Antibody Fv replacements at the surface of an anti-sigma factor antagonist

The surface that this Fv covered on its target, an anti-sigma factor antagonist, was mostly helical: a patch of small and aliphatic side chains around an arginine, bordered by loops and polar residues. All structures and outcomes here were predicted by computation, and none was tested experimentally.

Target sequence: MPLSVSLSIEGDTTVIELTGELDAKTAPEFHQTIEKAAGHGTGTVEIRMAGVGYMASAGLRSLVFAQQKVGSGVTIKVVGAIEPVSRTIRTAGLDRSIQLSDG

Starting Fv: VH: QVQLQQPGAEVVKPGASVRLSCKASGYTFIYYFMNWVKQRPGQGLEWIGNIYPKTGNTNHNEKFKSKATLTADTSSSTAYMQLSSLTSDDSAVYYCARLEMLYPDEVYWGQGTTLTVSS VL: DVQMTQSPASLSVSVGETVTITCRASENIKNELAWYQQKQGKSPQLLVYAADNLAAGVPSRFSGSGSGTQYSLKINSLQSEDFGSYYCQHENVFNPTFGSGTKLEIK

Predicted starting complex, target first:
Amino acid sequence: MPLSVSLSIEGDTTVIELTGELDAKTAPEFHQTIEKAAGHGTGTVEIRMAGVGYMASAGLRSLVFAQQKVGSGVTIKVVGAIEPVSRTIRTAGLDRSIQLSDG
Amino acid sequence: QVQLQQPGAEVVKPGASVRLSCKASGYTFIYYFMNWVKQRPGQGLEWIGNIYPKTGNTNHNEKFKSKATLTADTSSSTAYMQLSSLTSDDSAVYYCARLEMLYPDEVYWGQGTTLTVSS
Amino acid sequence: DVQMTQSPASLSVSVGETVTITCRASENIKNELAWYQQKQGKSPQLLVYAADNLAAGVPSRFSGSGSGTQYSLKINSLQSEDFGSYYCQHENVFNPTFGSGTKLEIK
Repeated sequence: MPLSVSLSIEGDTTVIELTGELDAKTAPEFHQTIEKAAGHGTGTVEIRMAGVGYMASAGLRSLVFAQQKVGSGVTIKVVGAIEPVSRTIRTAGLDRSIQLSDG
Repeated sequence: QVQLQQPGAEVVKPGASVRLSCKASGYTFIYYFMNWVKQRPGQGLEWIGNIYPKTGNTNHNEKFKSKATLTADTSSSTAYMQLSSLTSDDSAVYYCARLEMLYPDEVYWGQGTTLTVSS
Repeated sequence: DVQMTQSPASLSVSVGETVTITCRASENIKNELAWYQQKQGKSPQLLVYAADNLAAGVPSRFSGSGSGTQYSLKINSLQSEDFGSYYCQHENVFNPTFGSGTKLEIK
């Protein structure tokens, strides 16, 4: 399944919207988008995942990369992740530094 | 240049505990899971567990959950595995490894520590 | 937990031959599979990731393939430096299961 990635800015929030499957084949596009998002310098990066039907371990690595790239002063939000995806994020312990919310 | 440094050998007595170390350099330690893998002589690879150093969260192969305790010291960029109640079955080479899979240049293995449990 | 069944357990072949090693997962692992080579006394080295991507510096005579539950590593025109053990691995953060291994011996 391909991944569609879009990037926009809404006030002091950079928005990354993902649709499709996030795996080792599709993660590179997400990584490139994270680098662009970090360059915007907004206080929040919001990753909308309501359209993500599957997230492999490559997706977890992408979220770790986002933390590394934006730094500790930027809030990262994951919005609308389906329960299997949000459970994976929590099991890895990433929810201690990434905000999870419902869409 | 990513490096994972492990002591070459440890010799311990049955019933004791040992703490194996893996010192990381050349990358930002807290952002990568550190994995531990067991290999007995002439045998295959067995994953033991991992730790995410930024949060301290651990995951274990159920077989090793009571045997292995995983910790990390972020100030020294060092991961630790403590093995308890040692028996001859614990004699093996133990590797630490980064097993991240997005890019081939993100996978690194230590050289392994040979643990000998001997009376 | 995903079980990885690897075959054959060992194989004795001549330089120049073509070898195929297989790995079957107990469930669909969606191409999240790596292949490693381990030479005696050394740590494992990554050959293939995401089922069919060759790691940097790995000779083109190696290739990975497969999908779903069935995966293969192929070595064309075997060279003397290819002897050693080969392992498949499910690329999973919470339970990266290794196959039992294939020992490749050069005649």

Residues are numbered sequentially along each chain, not by an antibody scheme. At the start, heavy Y32, E100, L102 and E106 surrounded target R61, with E106 forming a salt bridge. Heavy Y31 and Y52 shared target V64, light F94 lay against target L60, T88, T91 and A92, and light K30 and E32 met target Y54. Each mutant was compared with the parent, the best design up to that point.

1. With heavy Y31V/Y32M, the complex was predicted to form less readily. Heavy Y31 had covered target V64, Q67 and Q68, while heavy Y32 had hydrogen-bonded to target R61. The mutant could not be placed reliably, so the loss of two broad rings was only a plausible explanation.

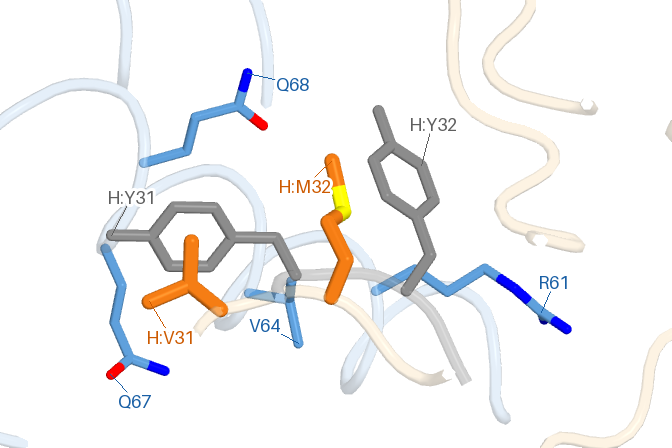
Heavy Y31V/Y32M near target R61, V64, Q67 and Q68, with old side chains gray, new ones orange and target residues blue. Only one of the repeated predictions is pictured each time, with dashes for its possible hydrogen bonds; the text follows the consensus of the predictions, so the two can differ.

2. Heavy L102H/Y103D was expected to lower affinity. The leucine had sat among target A27, H31, A58 and R61, whereas the tyrosine only grazed target P28 and H31. No dependable pose emerged. A polar imidazole may have suited the alanine-lined site poorly, but its effect could not be separated from the aspartate's.

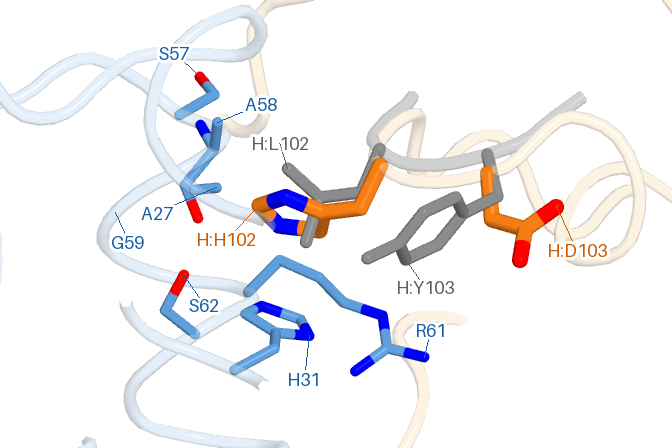
Heavy L102H/Y103D near target A27, H31, A58 and R61.

3. Relative to the parent, heavy N57D/Y103V with light V93N seemed to disfavor the modelled complex. Heavy N57 had hydrogen-bonded to the backbone of target T91, and aspartate lacks the amide's donor. Light V93 had offered target L60 a nonpolar neighbor, while heavy Y103 contributed little contact. With the new geometry uncertain, no one replacement could be blamed.

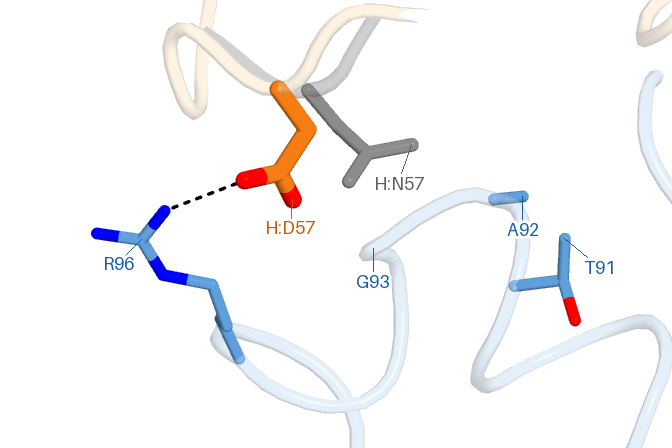
Heavy N57D near target T91, A92, G93 and R96.

4. Introducing heavy Y32R left predicted affinity about unchanged, and the parent stayed. The tyrosine's contacts with target R61 gave way to a hydrogen bond to target Q68, and heavy Y31 lost contact with target V64. The new bond may have offset those losses.

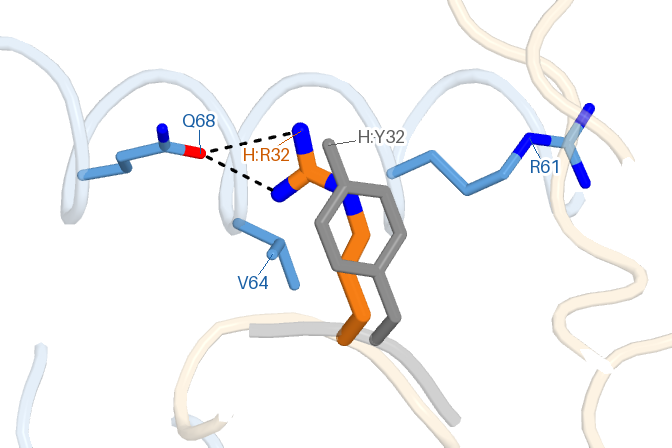
Heavy Y32R near target R61, V64 and Q68.

5. The computed interaction of heavy Y31R/F33A was far weaker than the parent's. Two rings disappeared, one spread over target V64, Q67 and Q68, the other just reaching target A92. Both interface packing and loop support may have suffered, although there was no trustworthy pose to inspect.

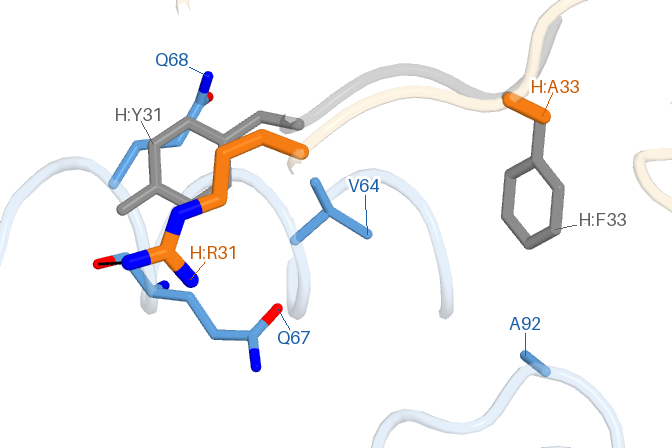
Heavy Y31R/F33A near target V64, Q67, Q68 and A92.

6. With heavy F33H alone, the complex was predicted to form less readily. The phenylalanine's marginal contact with target A92 hardly explained this, and the mutant's placement was uncertain. The hydrophobic ring may have braced the neighboring binding loops.

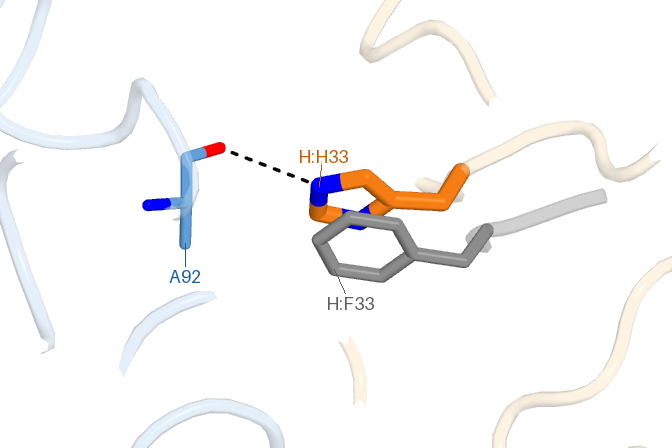
Heavy F33H near target A92.

7. Heavy Y32F/Y52A with light E91Y was expected to lower affinity sharply. Heavy Y52 had rested on target V64 and L94 and hydrogen-bonded to target Q67, a span alanine could hardly match. Heavy 32 also lost its hydroxyl, and light 91 gained bulk near target S57. Any of these could have contributed, and the binding mode was unresolved.

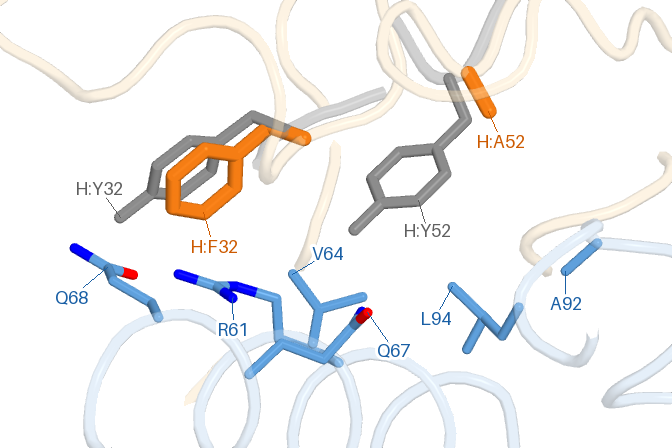
Heavy Y52A/Y32F, laid onto the parent's pose, near target R61, V64, Q67 and L94.

8. Relative to the parent, heavy Y31F with light K30R favored the predicted complex, and this mutant became the parent. Light R30 kept the contact with target Y54 and added a salt bridge to target E21, plausibly through arginine's longer reach. Heavy F31 stayed on target V64 and Q68 and gained a backbone hydrogen bond to target R61. Either replacement could have supplied the gain.

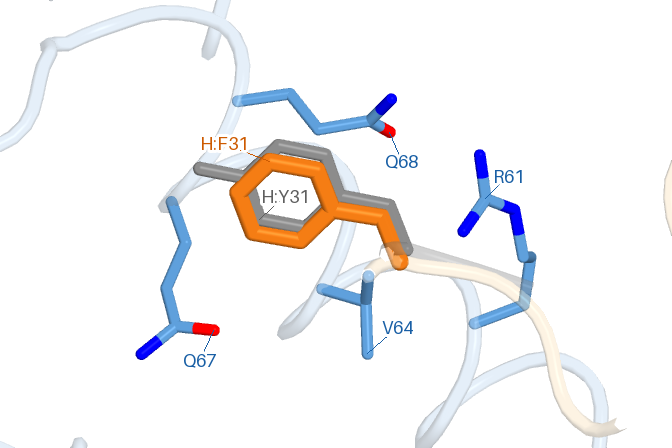
Heavy Y31F near target R61, V64, Q67 and Q68.

9. Introducing heavy G56L left computed affinity essentially where it was, and it was not kept. The glycine had only brushed target R96, and the leucine found no lasting partner. A backbone hydrogen bond appeared between light A50 and target K25, without evident benefit.

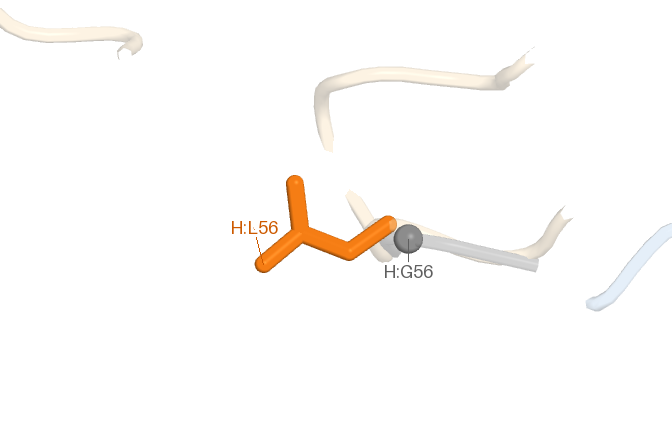
Heavy G56L, with no target residue close enough to be drawn.

10. The modelled interaction of heavy Y52E/E106Q with light F94L lost a great deal of strength. These replacements put a charge where a ring had covered target V64 and L94, neutralized the salt-bridge partner of target R61, and shrank the side chain against target L60, T88, T91 and A92. Each was a plausible cost, but no reliable structure distinguished them.

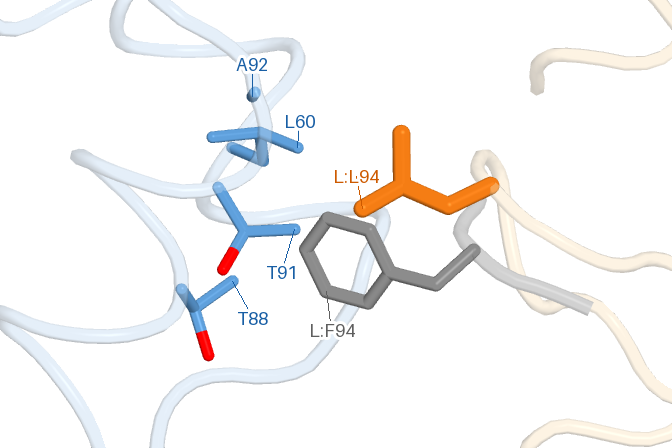
Light F94L near target L60, T88, T91 and A92.

11. With heavy F31Y/Y103D and light R30Y, the complex was predicted to form about as readily, so the parent remained. Heavy Y31 still covered target V64 and Q68, and light Y30 still met target Y54. Gone were the salt bridge to target E21, the backbone bond to target R61 and heavy 103's packing against target P28 and H31. One new hydrogen bond, from light E32 to the backbone of target S57, did not fully explain this tolerance.

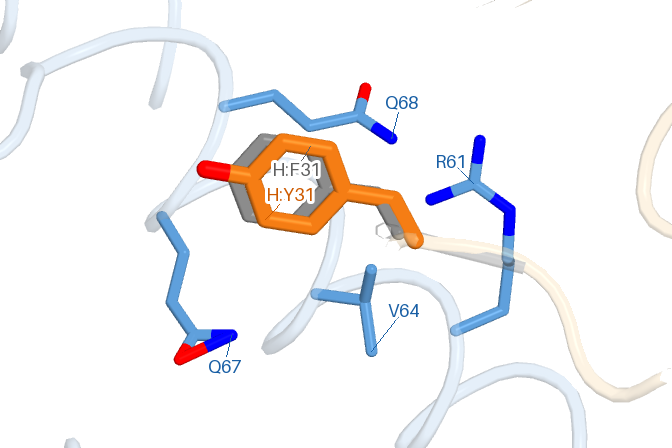
Heavy F31Y near target R61, V64, Q67 and Q68.

12. Heavy F31L/Y32F/Y103S was expected to reduce affinity. Heavy L31 and F32 touched only target Q68, giving up target R61 and V64, while heavy S103 made no persistent contact. Heavy Y52, N57 and L102 each lost a contact too. This wider loosening apparently outweighed new contacts from heavy T55 and light E32.

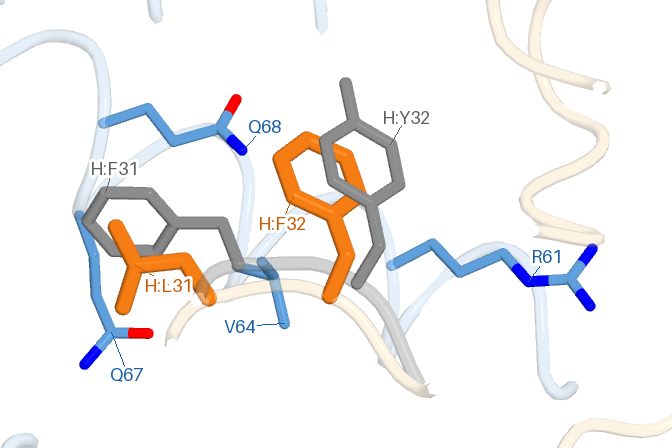
Heavy F31L/Y32F near target R61, V64, Q67 and Q68.

13. Relative to the parent, heavy L102V strongly favored the predicted complex, and it was carried forward. The parent's leucine reached only target A27 and H31, whereas valine also engaged target A58 and R61. Its compact, beta-branched side chain probably seated better between the helices. Leucine had touched those same residues in the starting Fv, so quality of fit likely mattered more than the choice of partners.

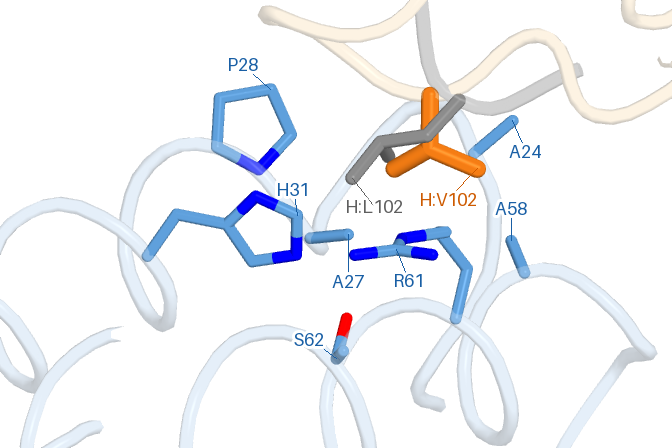
Heavy L102V near target A27, P28, H31, A58 and R61.

14. Introducing heavy F31Y/T55I with light E91T increased predicted affinity and gave a new parent. Heavy I55 traded a backbone hydrogen bond to target R96 for packing across target G93 as well as R96. Contacts at heavy 31 were unchanged, and light 91 still only skimmed target S57. Elsewhere, heavy Y103 gained a hydrogen bond to target Q32, and light N31 and A50 met target K25 and A24, respectively. The interface seemed to have resettled, though no single replacement could be credited.

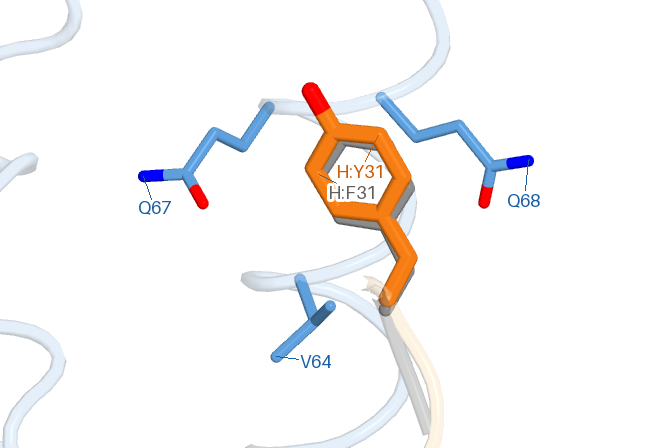
Heavy F31Y near target V64, Q67 and Q68.

15. The computed interaction of heavy Y52I with light D52Y lost strength against the parent. Heavy I52 held target V64 but no longer reached target L94, and light Y52 forfeited the salt bridge to target K25. Light N31 and A50 also lost interactions with that lysine, and the bond to target Q32 disappeared. A new backbone bond between light T91 and target S57 evidently fell short of compensating.

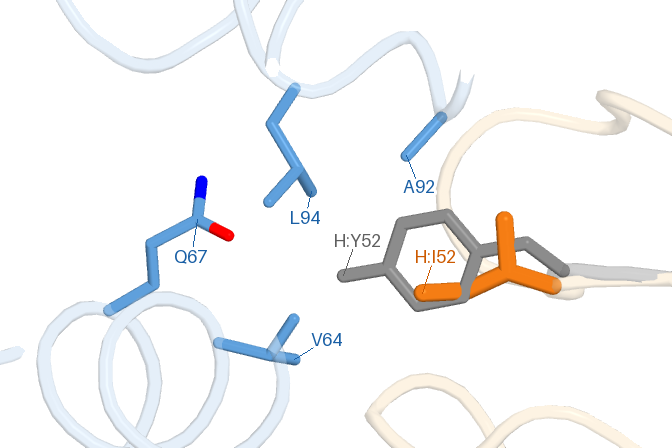
Heavy Y52I near target V64, Q67, A92 and L94.

16. With heavy Y103M, the complex was predicted to form less readily. Methionine retained target P28 but lost the packing against target H31 and the hydrogen bond to target Q32. That bond was absent from the parent of mutant 11, which may explain why losing the tyrosine had been tolerated there.

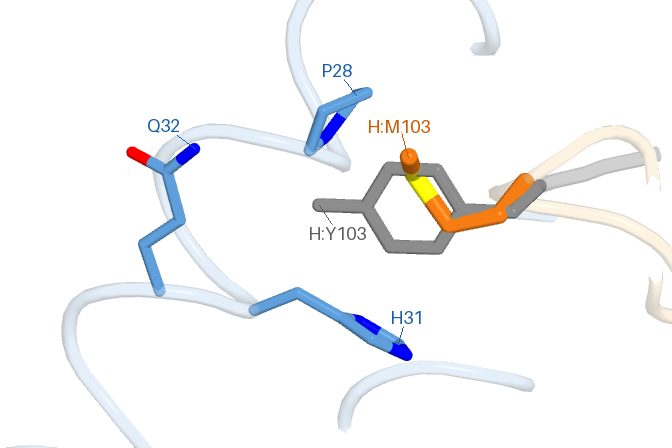
Heavy Y103M near target P28, H31 and Q32.

The best design was mutant 14, predicted to bind far better than the starting Fv. It carried heavy T55I/L102V and light K30R/E91T, with heavy 31 restored to tyrosine.

Final Fv: VH: QVQLQQPGAEVVKPGASVRLSCKASGYTFIYYFMNWVKQRPGQGLEWIGNIYPKIGNTNHNEKFKSKATLTADTSSSTAYMQLSSLTSDDSAVYYCARLEMVYPDEVYWGQGTTLTVSS VL: DVQMTQSPASLSVSVGETVTITCRASENIRNELAWYQQKQGKSPQLLVYAADNLAAGVPSRFSGSGSGTQYSLKINSLQSEDFGSYYCQHTNVFNPTFGSGTKLEIK

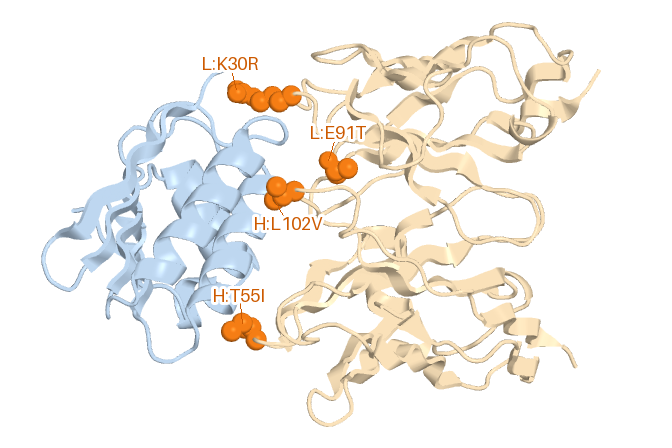
The whole final complex, with the target pale blue, the binder pale orange and side chains that differ from the start as orange spheres.

For this target, the predictions most clearly favored a compact hydrophobic residue at heavy 102, against target A27, H31, A58 and R61. They also favored aromatic rings: tyrosine at heavy 103 for target P28, H31 and Q32, and phenylalanine at heavy 33. Combined replacements suggested keeping tyrosine or phenylalanine at heavy 31 over target V64, tyrosine at heavy 52 across target V64 and L94, and phenylalanine at light 94 beside target T88, T91 and A92.

The favored design also placed heavy I55 on target G93 and R96, heavy N57 on the backbone of target T91 and A92, light D52 opposite target K25, and light R30 opposite target E21, although that last salt bridge appeared dispensable. Heavy 32 tolerated arginine and heavy 56 leucine. The predictions generally disfavored mutants that shrank or charged the rings over target V64, made heavy 102 polar, or removed the acidic partners of target K25 and R61, though each such change came with others.